The target is the sporulation protein YabP from Oscillospiraceae, possibly a single domain of it.

Target sequence: MGTEHSAILENRERLQLSGVTAIDSFDDRAVVLYTNCGQLTILGRQLHMQQISVETGDVIVEGEVQAMRYSDRSRTAPDGLLGRLLR

Starting minibinder sequence: SKEDKDFKEVEKLHLNWAKAAGRVIVAMEKAKGDPSKDKEIARLYKKGEDAKVNFLMAKMKFNKEFGPARTEKLNIKKAAKRIAEEIKAAQ

Modelled complex:
């Protein structure tokens, strides 16, 4: 459906994302997602996923957000389908 | 103990991820055409992604309470490969 993506960061503590198409990995220091606008890497501390709905594309990340970086890397990155699944 | 009980749940979810990934491995090896356009591979892949997310959530929760030492030993590549070999042996 949508080709839109938004990222709303409140107080560097709550990041509300839309247009998320896949989740690559996450832990308390880093969250890596794929969006309609490319791969998004979020760096921080005490990060955790409050909401994950890949069906609607809505994700909420909470914690101390320190950096956000977009990359043009697609879900079909050099690792291939199997590499992404096993990472 | 609570730690052991919680770790068993993490292991269960890790195994679910490994099983789903193993099915993807086998399906990709059998595919005749472009795997990225194979509908059955897409279905199995989605299940693998869901299982991976479930595991990562449980790992994060476990590590927050008990630290990462036990979960660091879990190896998805080895587990998924072993599962794929078991599936092929049963065919």
């Amino acid at each position: 459906m949508g080709t839109e993506h938004s990222a709303i960061l409140e107080n560097r503590e709550r990041l509300q994302l839309s247009g998320v198409t896949a989740i690559d990995s996450f832990d308390d220091r880093a969250v890596v997602l794929y969006t309609n606008c490319g791969q998004l890497t979020i760096l921080g501390r005490q990060l955790h996923m409050q909401q994950i709905s890949v069906e609607t594309g809505d994700v909420i990340v909470e914690g101390e957000v320190q950096a956000m970086r977009y990359s043009d890397r697609s879900r079909t990155a050099p690792d291939g389908l199997l590499g992404r699944l096993l990472r | 103990s609570k730690e052991d009980k919680d770790f068993k749940e993490v292991e269960k979810l890790h195994l679910n991820w490994a099983k789903a990934a193993g099915r993807v491995i086998v399906a990709m090896e059998k595919a005749k055409g472009d795997p990225s356009k194979d509908k059955e591979i897409a279905r199995l892949y989605k299940k693998g992604e869901d299982a991976k997310v479930n595991f990562l959530m449980a790992k994060m929760k476990f590590n927050k309470e008990f630290g990462p030492a036990r979960t660091e030993k879990l190896n998805i590549k080895k587990a998924a490969k072993r599962i794929a070999e078991e599936i092929k042996a049963a065919q």

All structures and effects described here are computed rather than measured, and real binding may differ.

The first step makes Tyr45Val in the binder's second helix and Ile76Phe in its fourth. Tyr45 lies against target Leu81 and Leu85 and hydrogen-bonds to Arg84 and the Leu81 backbone, while Ile76 touches target Leu86. The variant is predicted to bind far worse than the starting design, which remains the reference. No reliable complex emerges. Valine may be too short or phenylalanine too bulky beside this leucine-rich target helix, but the effects cannot be separated.

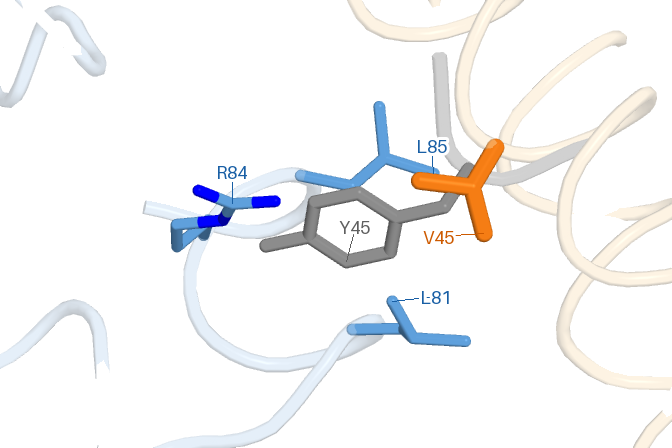
Tyr45Val beside target Leu81, Arg84 and Leu85, with the old side chain gray, the new one orange and target residues blue. Throughout, dashed lines are the polar contacts of just the one model drawn; the text follows the consensus of the predictions, so the two can differ.

The next step combines Met57Leu and Met60Ile in the second helix. Both methionines touch target Phe26, with Met57 also reaching Ile52 and Met60 reaching Asp27 and His48. There is reason to expect weaker binding, and the pair is dropped. The binder's placement is uncertain, but branched side chains may fit around Phe26 less readily than flexible methionine.

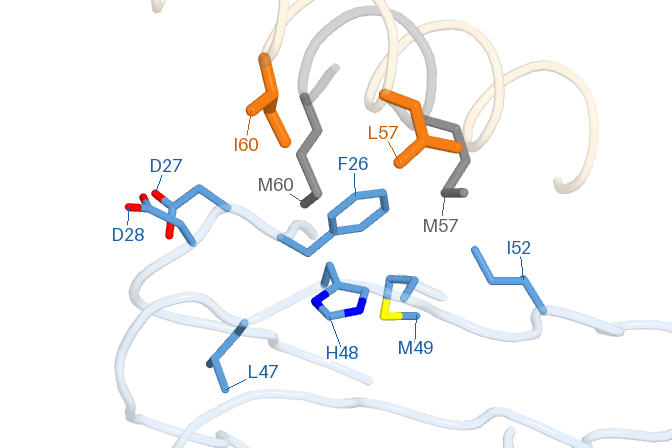
Met57Leu and Met60Ile near target Phe26, Asp27, His48 and Ile52.

Pro35Lys, Tyr45Leu and Asp50Gln follow, all in the second helix. Of the old residues, only Tyr45 holds the target steadily, at Leu81, Arg84 and Leu85. This combination is predicted to enhance affinity and becomes the reference. Leu45 keeps only the Leu81 contact, Gln50 hydrogen-bonds to the backbone of target Val54, and Lys35 stays off the interface. Binder Lys46 and Glu49 now meet target Glu55 and Ala22, respectively, although some contacts elsewhere lapse. Glutamine's reach and its ability to donate hydrogen bonds may help, but the credit belongs to the set.

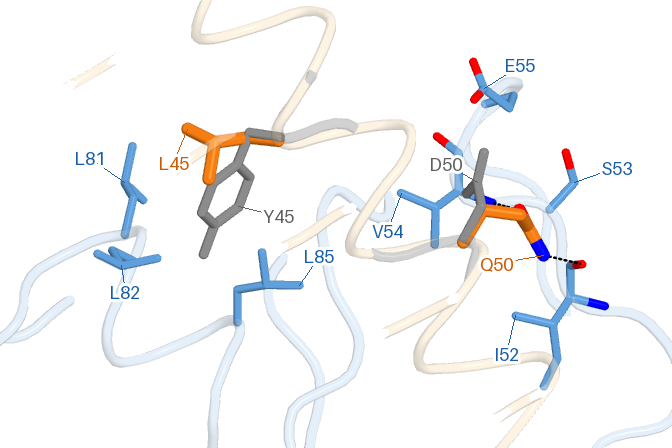
Tyr45Leu and Asp50Gln near target Leu81 and Val54, with the old binder laid onto the new pose.

Gln50Asp is then paired with Lys73Gly in the third helix. Gln50 bonds to the target's Val54 backbone, whereas Lys73 has no lasting partner. The binder is likely looser than the reference, and neither mutation is kept. Neither new residue engages the target. Aspartate is shorter, lacks the amide donor and brings negative charge near target Glu55, which makes it the more plausible cause.

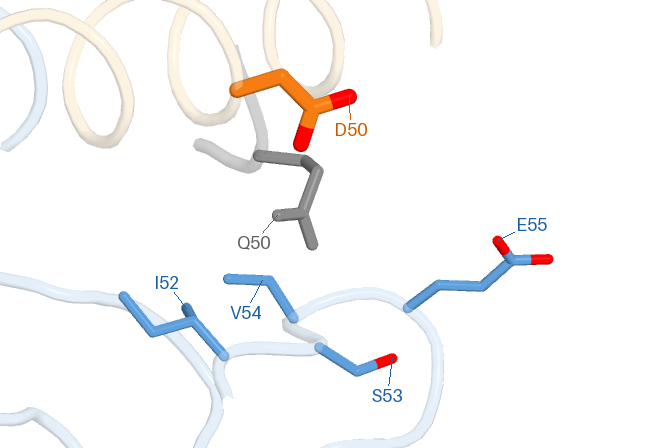
Gln50Asp beside target Val54 and Glu55.

Another step makes Asp38Glu and Met60Tyr in the second helix. Asp38 is off the interface, and Met60 rests on target Phe26, Asp27 and Asp28. The variant is modelled as a better binder and becomes the reference. Tyr60 touches Phe26 and Asp27, Glu38 makes no steady contact, and binder Val24 regains target Leu85. An aromatic ring with a polar tip may suit a patch that is both aromatic and acidic, though Met60Tyr is not tested alone.

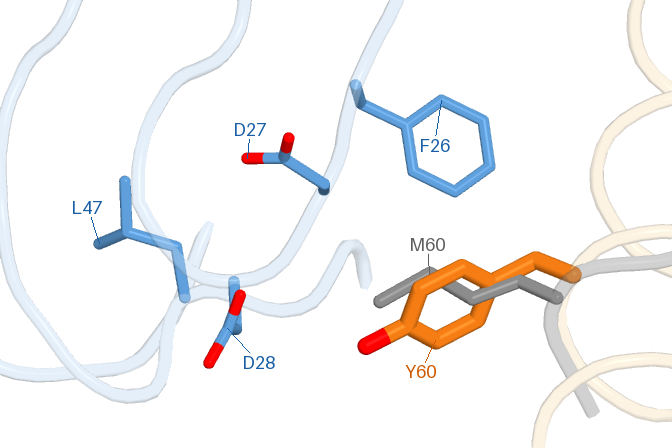
Met60Tyr beside target Phe26, Asp27 and Asp28.

Gln50Phe and Leu56Ile in the second helix come next, with Lys77Ile in the fourth. Gln50 now bonds to the backbone of target Val54 and Glu55, Leu56 touches target Phe26, and Lys77 grazes target Leu86. Given these mutations, expected binding is greatly diminished, and they are discarded. The isoleucines keep their predecessors' contacts, but Phe50 only leans on Glu55, and binder Val24 loses target Leu85. The missing hydrogen bonds probably account for part of the decline.

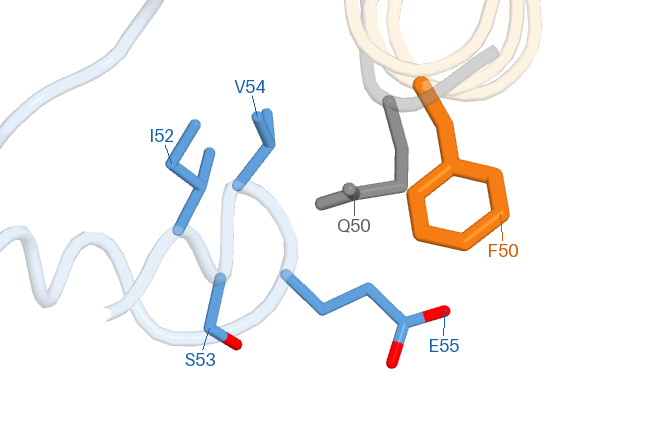
Gln50Phe beside target Val54 and Glu55.

Ile83Val shortens a fourth-helix residue that has no steady target contact. The prediction is neither gain nor loss, so the reference stands. Val83 is also off the interface. Binder Gln50 adds a hydrogen bond to the target's Ile52 backbone and binder Val24 leaves target Leu85, with no evident net effect.

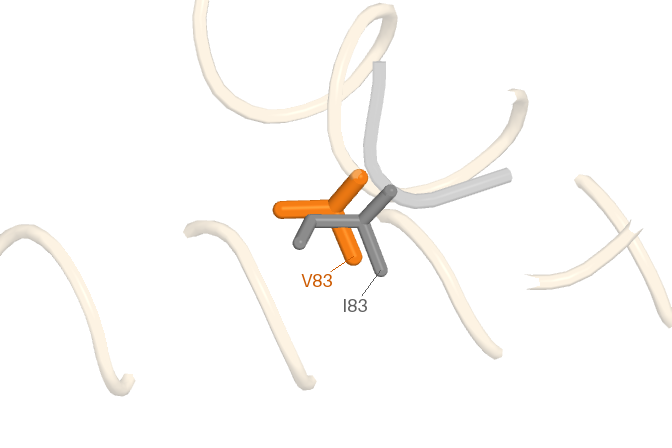
Ile83Val, with no target residue close enough to be drawn.

The following step joins Val24Ile and Ile25Leu in the first helix with Lys46Phe in the second. The old residues touch target Leu85, Leu82 and Glu55, respectively. Much weaker binding is expected, and the set is dropped. Ile24 shifts to target Leu82, Leu25 stays there, and binder Ala21 loses target Leu85. Phe46 covers target Val54 and Glu55, while binder Tyr60 gains target His48 and a hydrogen bond to the Leu47 backbone. These additions may not offset poorer packing on Leu85 and the loss of a positive charge beside Glu55.

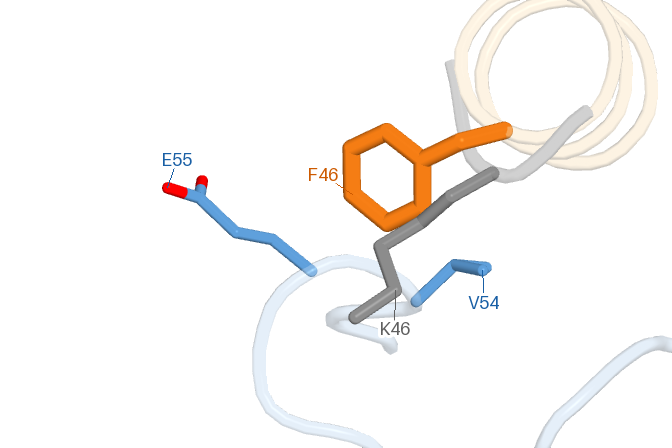
Lys46Phe beside target Val54 and Glu55.

Val24Phe and Gln50His replace the binder residues that touch target Leu85 and bond to the Val54–Glu55 backbone, respectively. The pair is predicted to lower affinity and is not retained. Phe24 spans target Leu82 and Leu85, but His50 only brushes Val54. Binder Met28, Lys46 and Glu49 lose contacts, while Leu45 and Lys77 gain some. Histidine's rigid ring apparently cannot reproduce glutamine's hydrogen bonds, although Phe24 may share the blame.

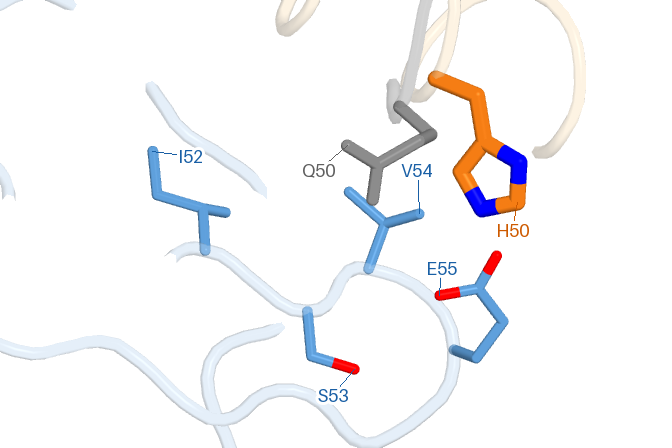
Gln50His beside target Val54 and Glu55.

Ile25Leu is next combined with Leu45Ala, at binder positions that touch target Leu82 and Leu81, respectively. Binding is likely looser, so the reference is unchanged. Both contacts persist, and binder Glu49 and Tyr60 gain target Val54 and Asp28, so the contacts alone do not explain the result. Alanine may simply bury too little of Leu81.

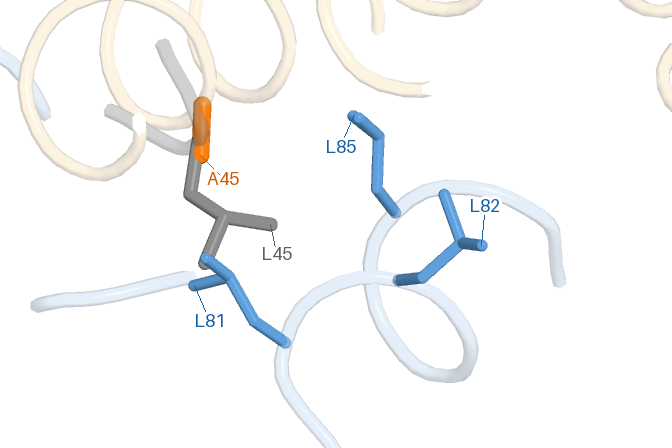
Leu45Ala near target Leu81, Leu82 and Leu85.

Gln50Thr and Lys52Met alter the middle of the second helix. Gln50 bonds to the target's Val54–Glu55 backbone, and Lys52 bonds to the backbone of target Arg84 and lies on Leu85. The variant is modelled as a far worse binder and is discarded. It has no dependable bound arrangement. Threonine is short and methionine cannot donate a side-chain hydrogen bond, so both polar anchors are probably lost.

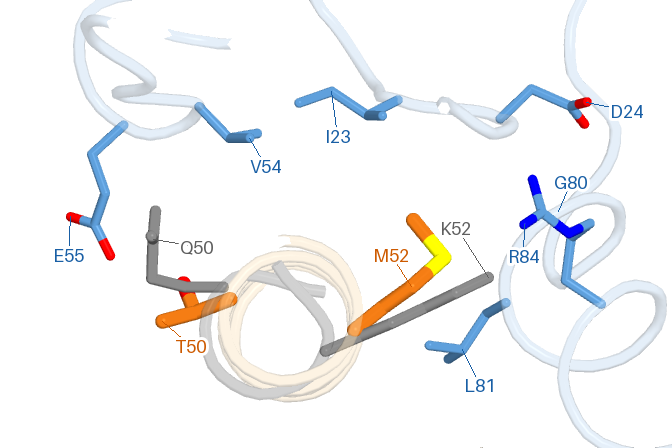
Gln50Thr and Lys52Met near target Val54, Glu55 and Arg84.

Trp17Ser, Lys46Tyr and Ala80Tyr fall in the first, second and fourth helices. Trp17 covers target Leu85 and Leu86 and hydrogen-bonds to the Leu85 backbone, Lys46 touches target Glu55, and Ala80 skims target Leu86. Expected binding is sharply diminished, and none is carried forward. The complex cannot be modelled with confidence. Removing the large tryptophan ring is a plausible cause, but either tyrosine could also interfere.

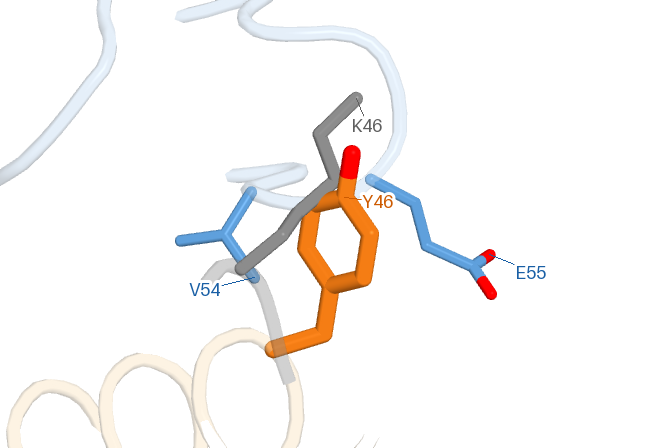
Lys46Tyr beside target Val54 and Glu55.

Leu56Met changes a second-helix residue whose only target partner is Phe26. The variant is predicted to bind far better and becomes the reference. Met56 extends along the target strand over Ile23, Ser25 and Phe26, and binder Lys47 forms a salt bridge with target Glu55. The gain belongs to this mutation alone. Its long, unbranched side chain probably follows the strand more closely than leucine or isoleucine can.

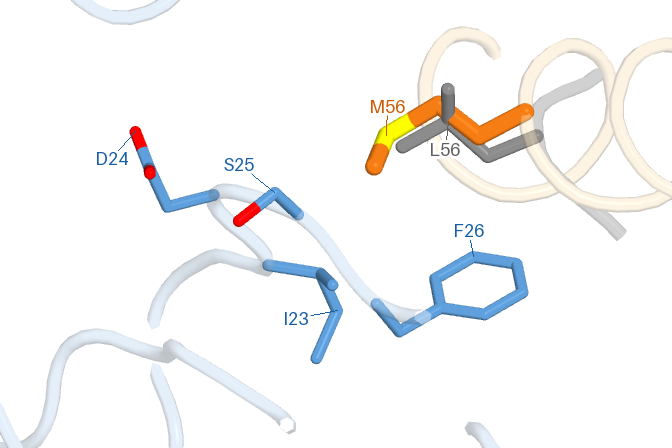
Leu56Met beside target Ile23, Ser25 and Phe26.

Lys30Ala in the first helix and Leu74Phe in a loop replace residues with no lasting target contact. Binding is expected to be about as strong as before, and the reference stays. Neither replacement engages the target, which probably explains the tolerance.

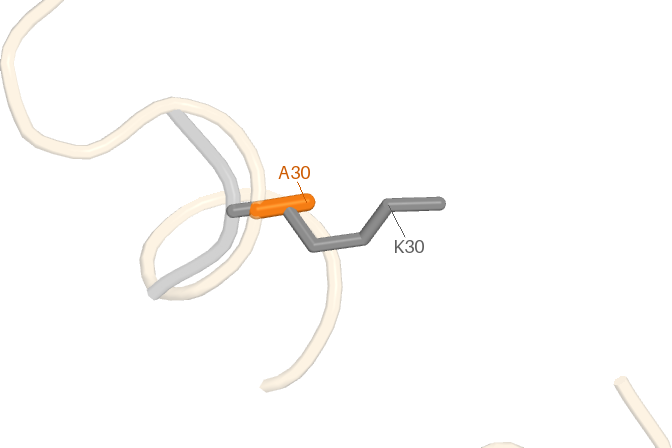
Lys30Ala, with no target residue within drawing range.

Arg70Lys and Lys73Gly change third-helix residues that are off the interface. The pair is predicted to preserve affinity and is not adopted. Neither new residue holds the target. This tolerance of Gly73 supports Gln50Asp as the cause of the earlier decline when those two were combined.

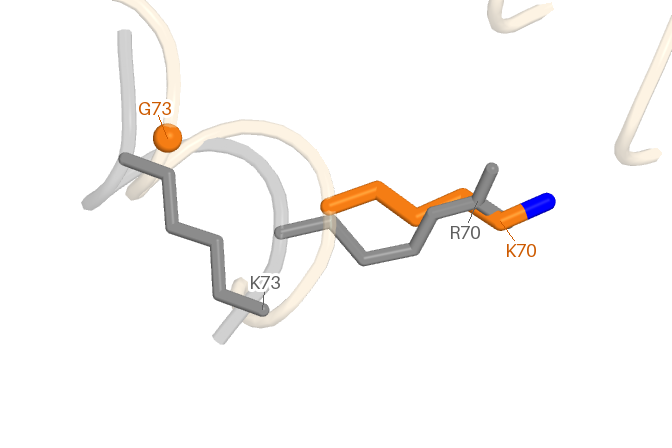
Arg70Lys and Lys73Gly, with no target residue near enough to show.

Arg82Lys alters a fourth-helix residue without a steady target partner. The binder is likely on par with the reference, which is retained. Lysine keeps the positive charge and likewise stays off the interface.

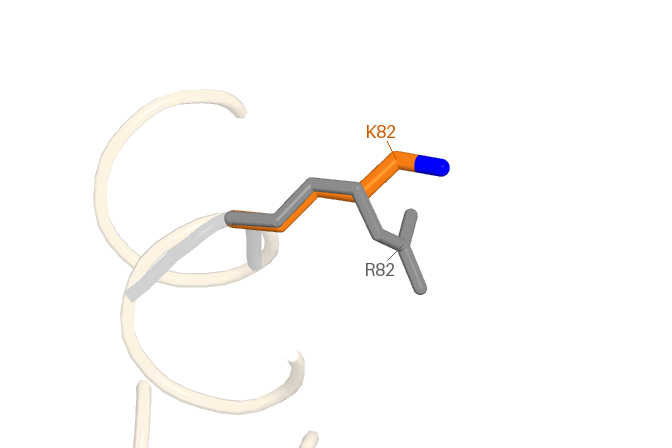
Arg82Lys, with no target residue close enough to be drawn.

Leu74Phe is then made alone, at the loop position that has no steady contact. The variant is modelled as about as good a binder as the reference and is not kept. Phe74 does not engage the target, and binder Val24 loses target Leu82 at no apparent cost.

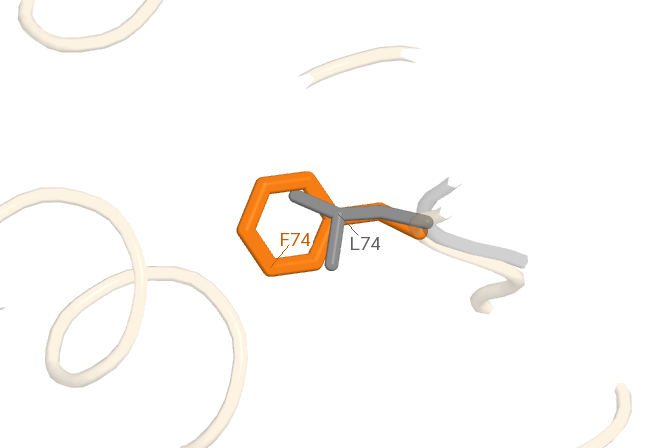
Leu74Phe, with no target residue within drawing range.

Leu45Trp enlarges the second-helix residue that rests on target Leu81. Given this mutation, expected binding is greatly diminished, and it is dropped. Trp45 reaches target Leu81, Arg84 and Leu85, but binder Lys47 loses its salt bridge to Glu55 and binder Lys52 loses Leu85. The bulky ring probably displaces the helix enough to cost more than it adds.

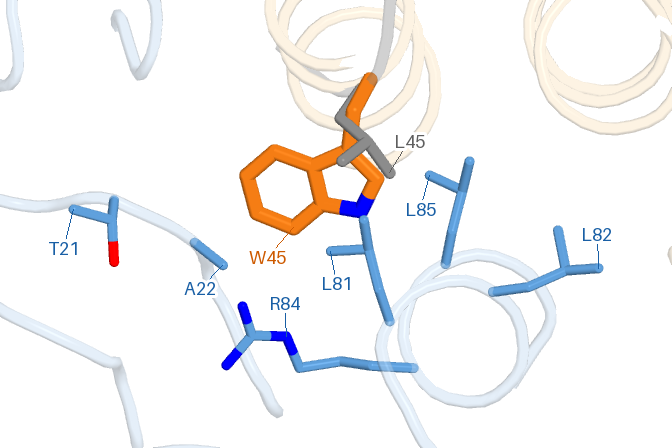
Leu45Trp beside target Leu81, Arg84 and Leu85.

The best design is the reference set by Leu56Met, which also carries Pro35Lys, Asp38Glu, Tyr45Leu, Asp50Gln and Met60Tyr. It is predicted to bind far better than the starting design, with a confidently modelled interface.

Final sequence: SKEDKDFKEVEKLHLNWAKAAGRVIVAMEKAKGDKSKEKEIARLLKKGEQAKVNFMMAKYKFNKEFGPARTEKLNIKKAAKRIAEEIKAAQ

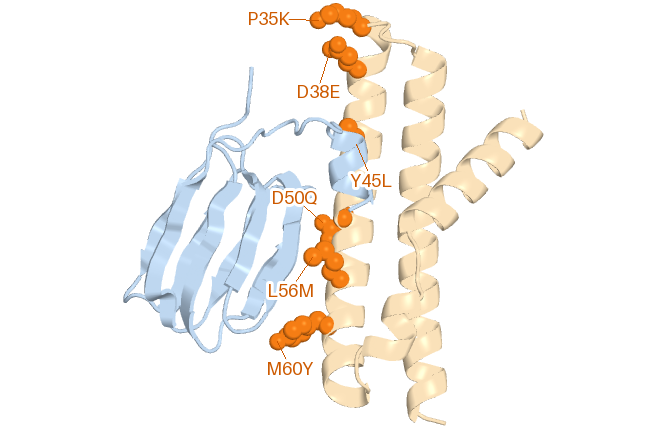
The final complex, with the target pale blue, the binder pale orange and side chains that differ from the start as orange spheres.

The predictions favor a binder that holds the target's strands, its Val54–Glu55 loop and its leucine-rich helix together. On the strands, the clearest preference is for flexible methionine at binder position 56, across target Ile23, Ser25 and Phe26. Binder Val53, Met57 and Tyr60 complete this largely hydrophobic patch, where branched replacements at 56, 57 and 60 appear only in poorer variants. At the loop, the predictions favor glutamine at binder position 50 for backbone hydrogen bonds, with Lys46 and Lys47 beside the acidic target Glu55. Every variant replacing that glutamine fares worse, though each carries other mutations too.

Against the target helix, the favored design keeps binder Trp17 and Lys52 for backbone hydrogen bonds, and Ala21, Val24, Ile25, Met28 and Ile76 for nonpolar packing. Binder position 45 appears best served by a mid-sized leucine. Tryptophan there is to be avoided despite its wider contact, and the smaller alanine and valine occur only in poorer combinations. The substitutions tried away from the interface, at binder positions 30, 70, 73, 74, 82 and 83, offer no predicted benefit.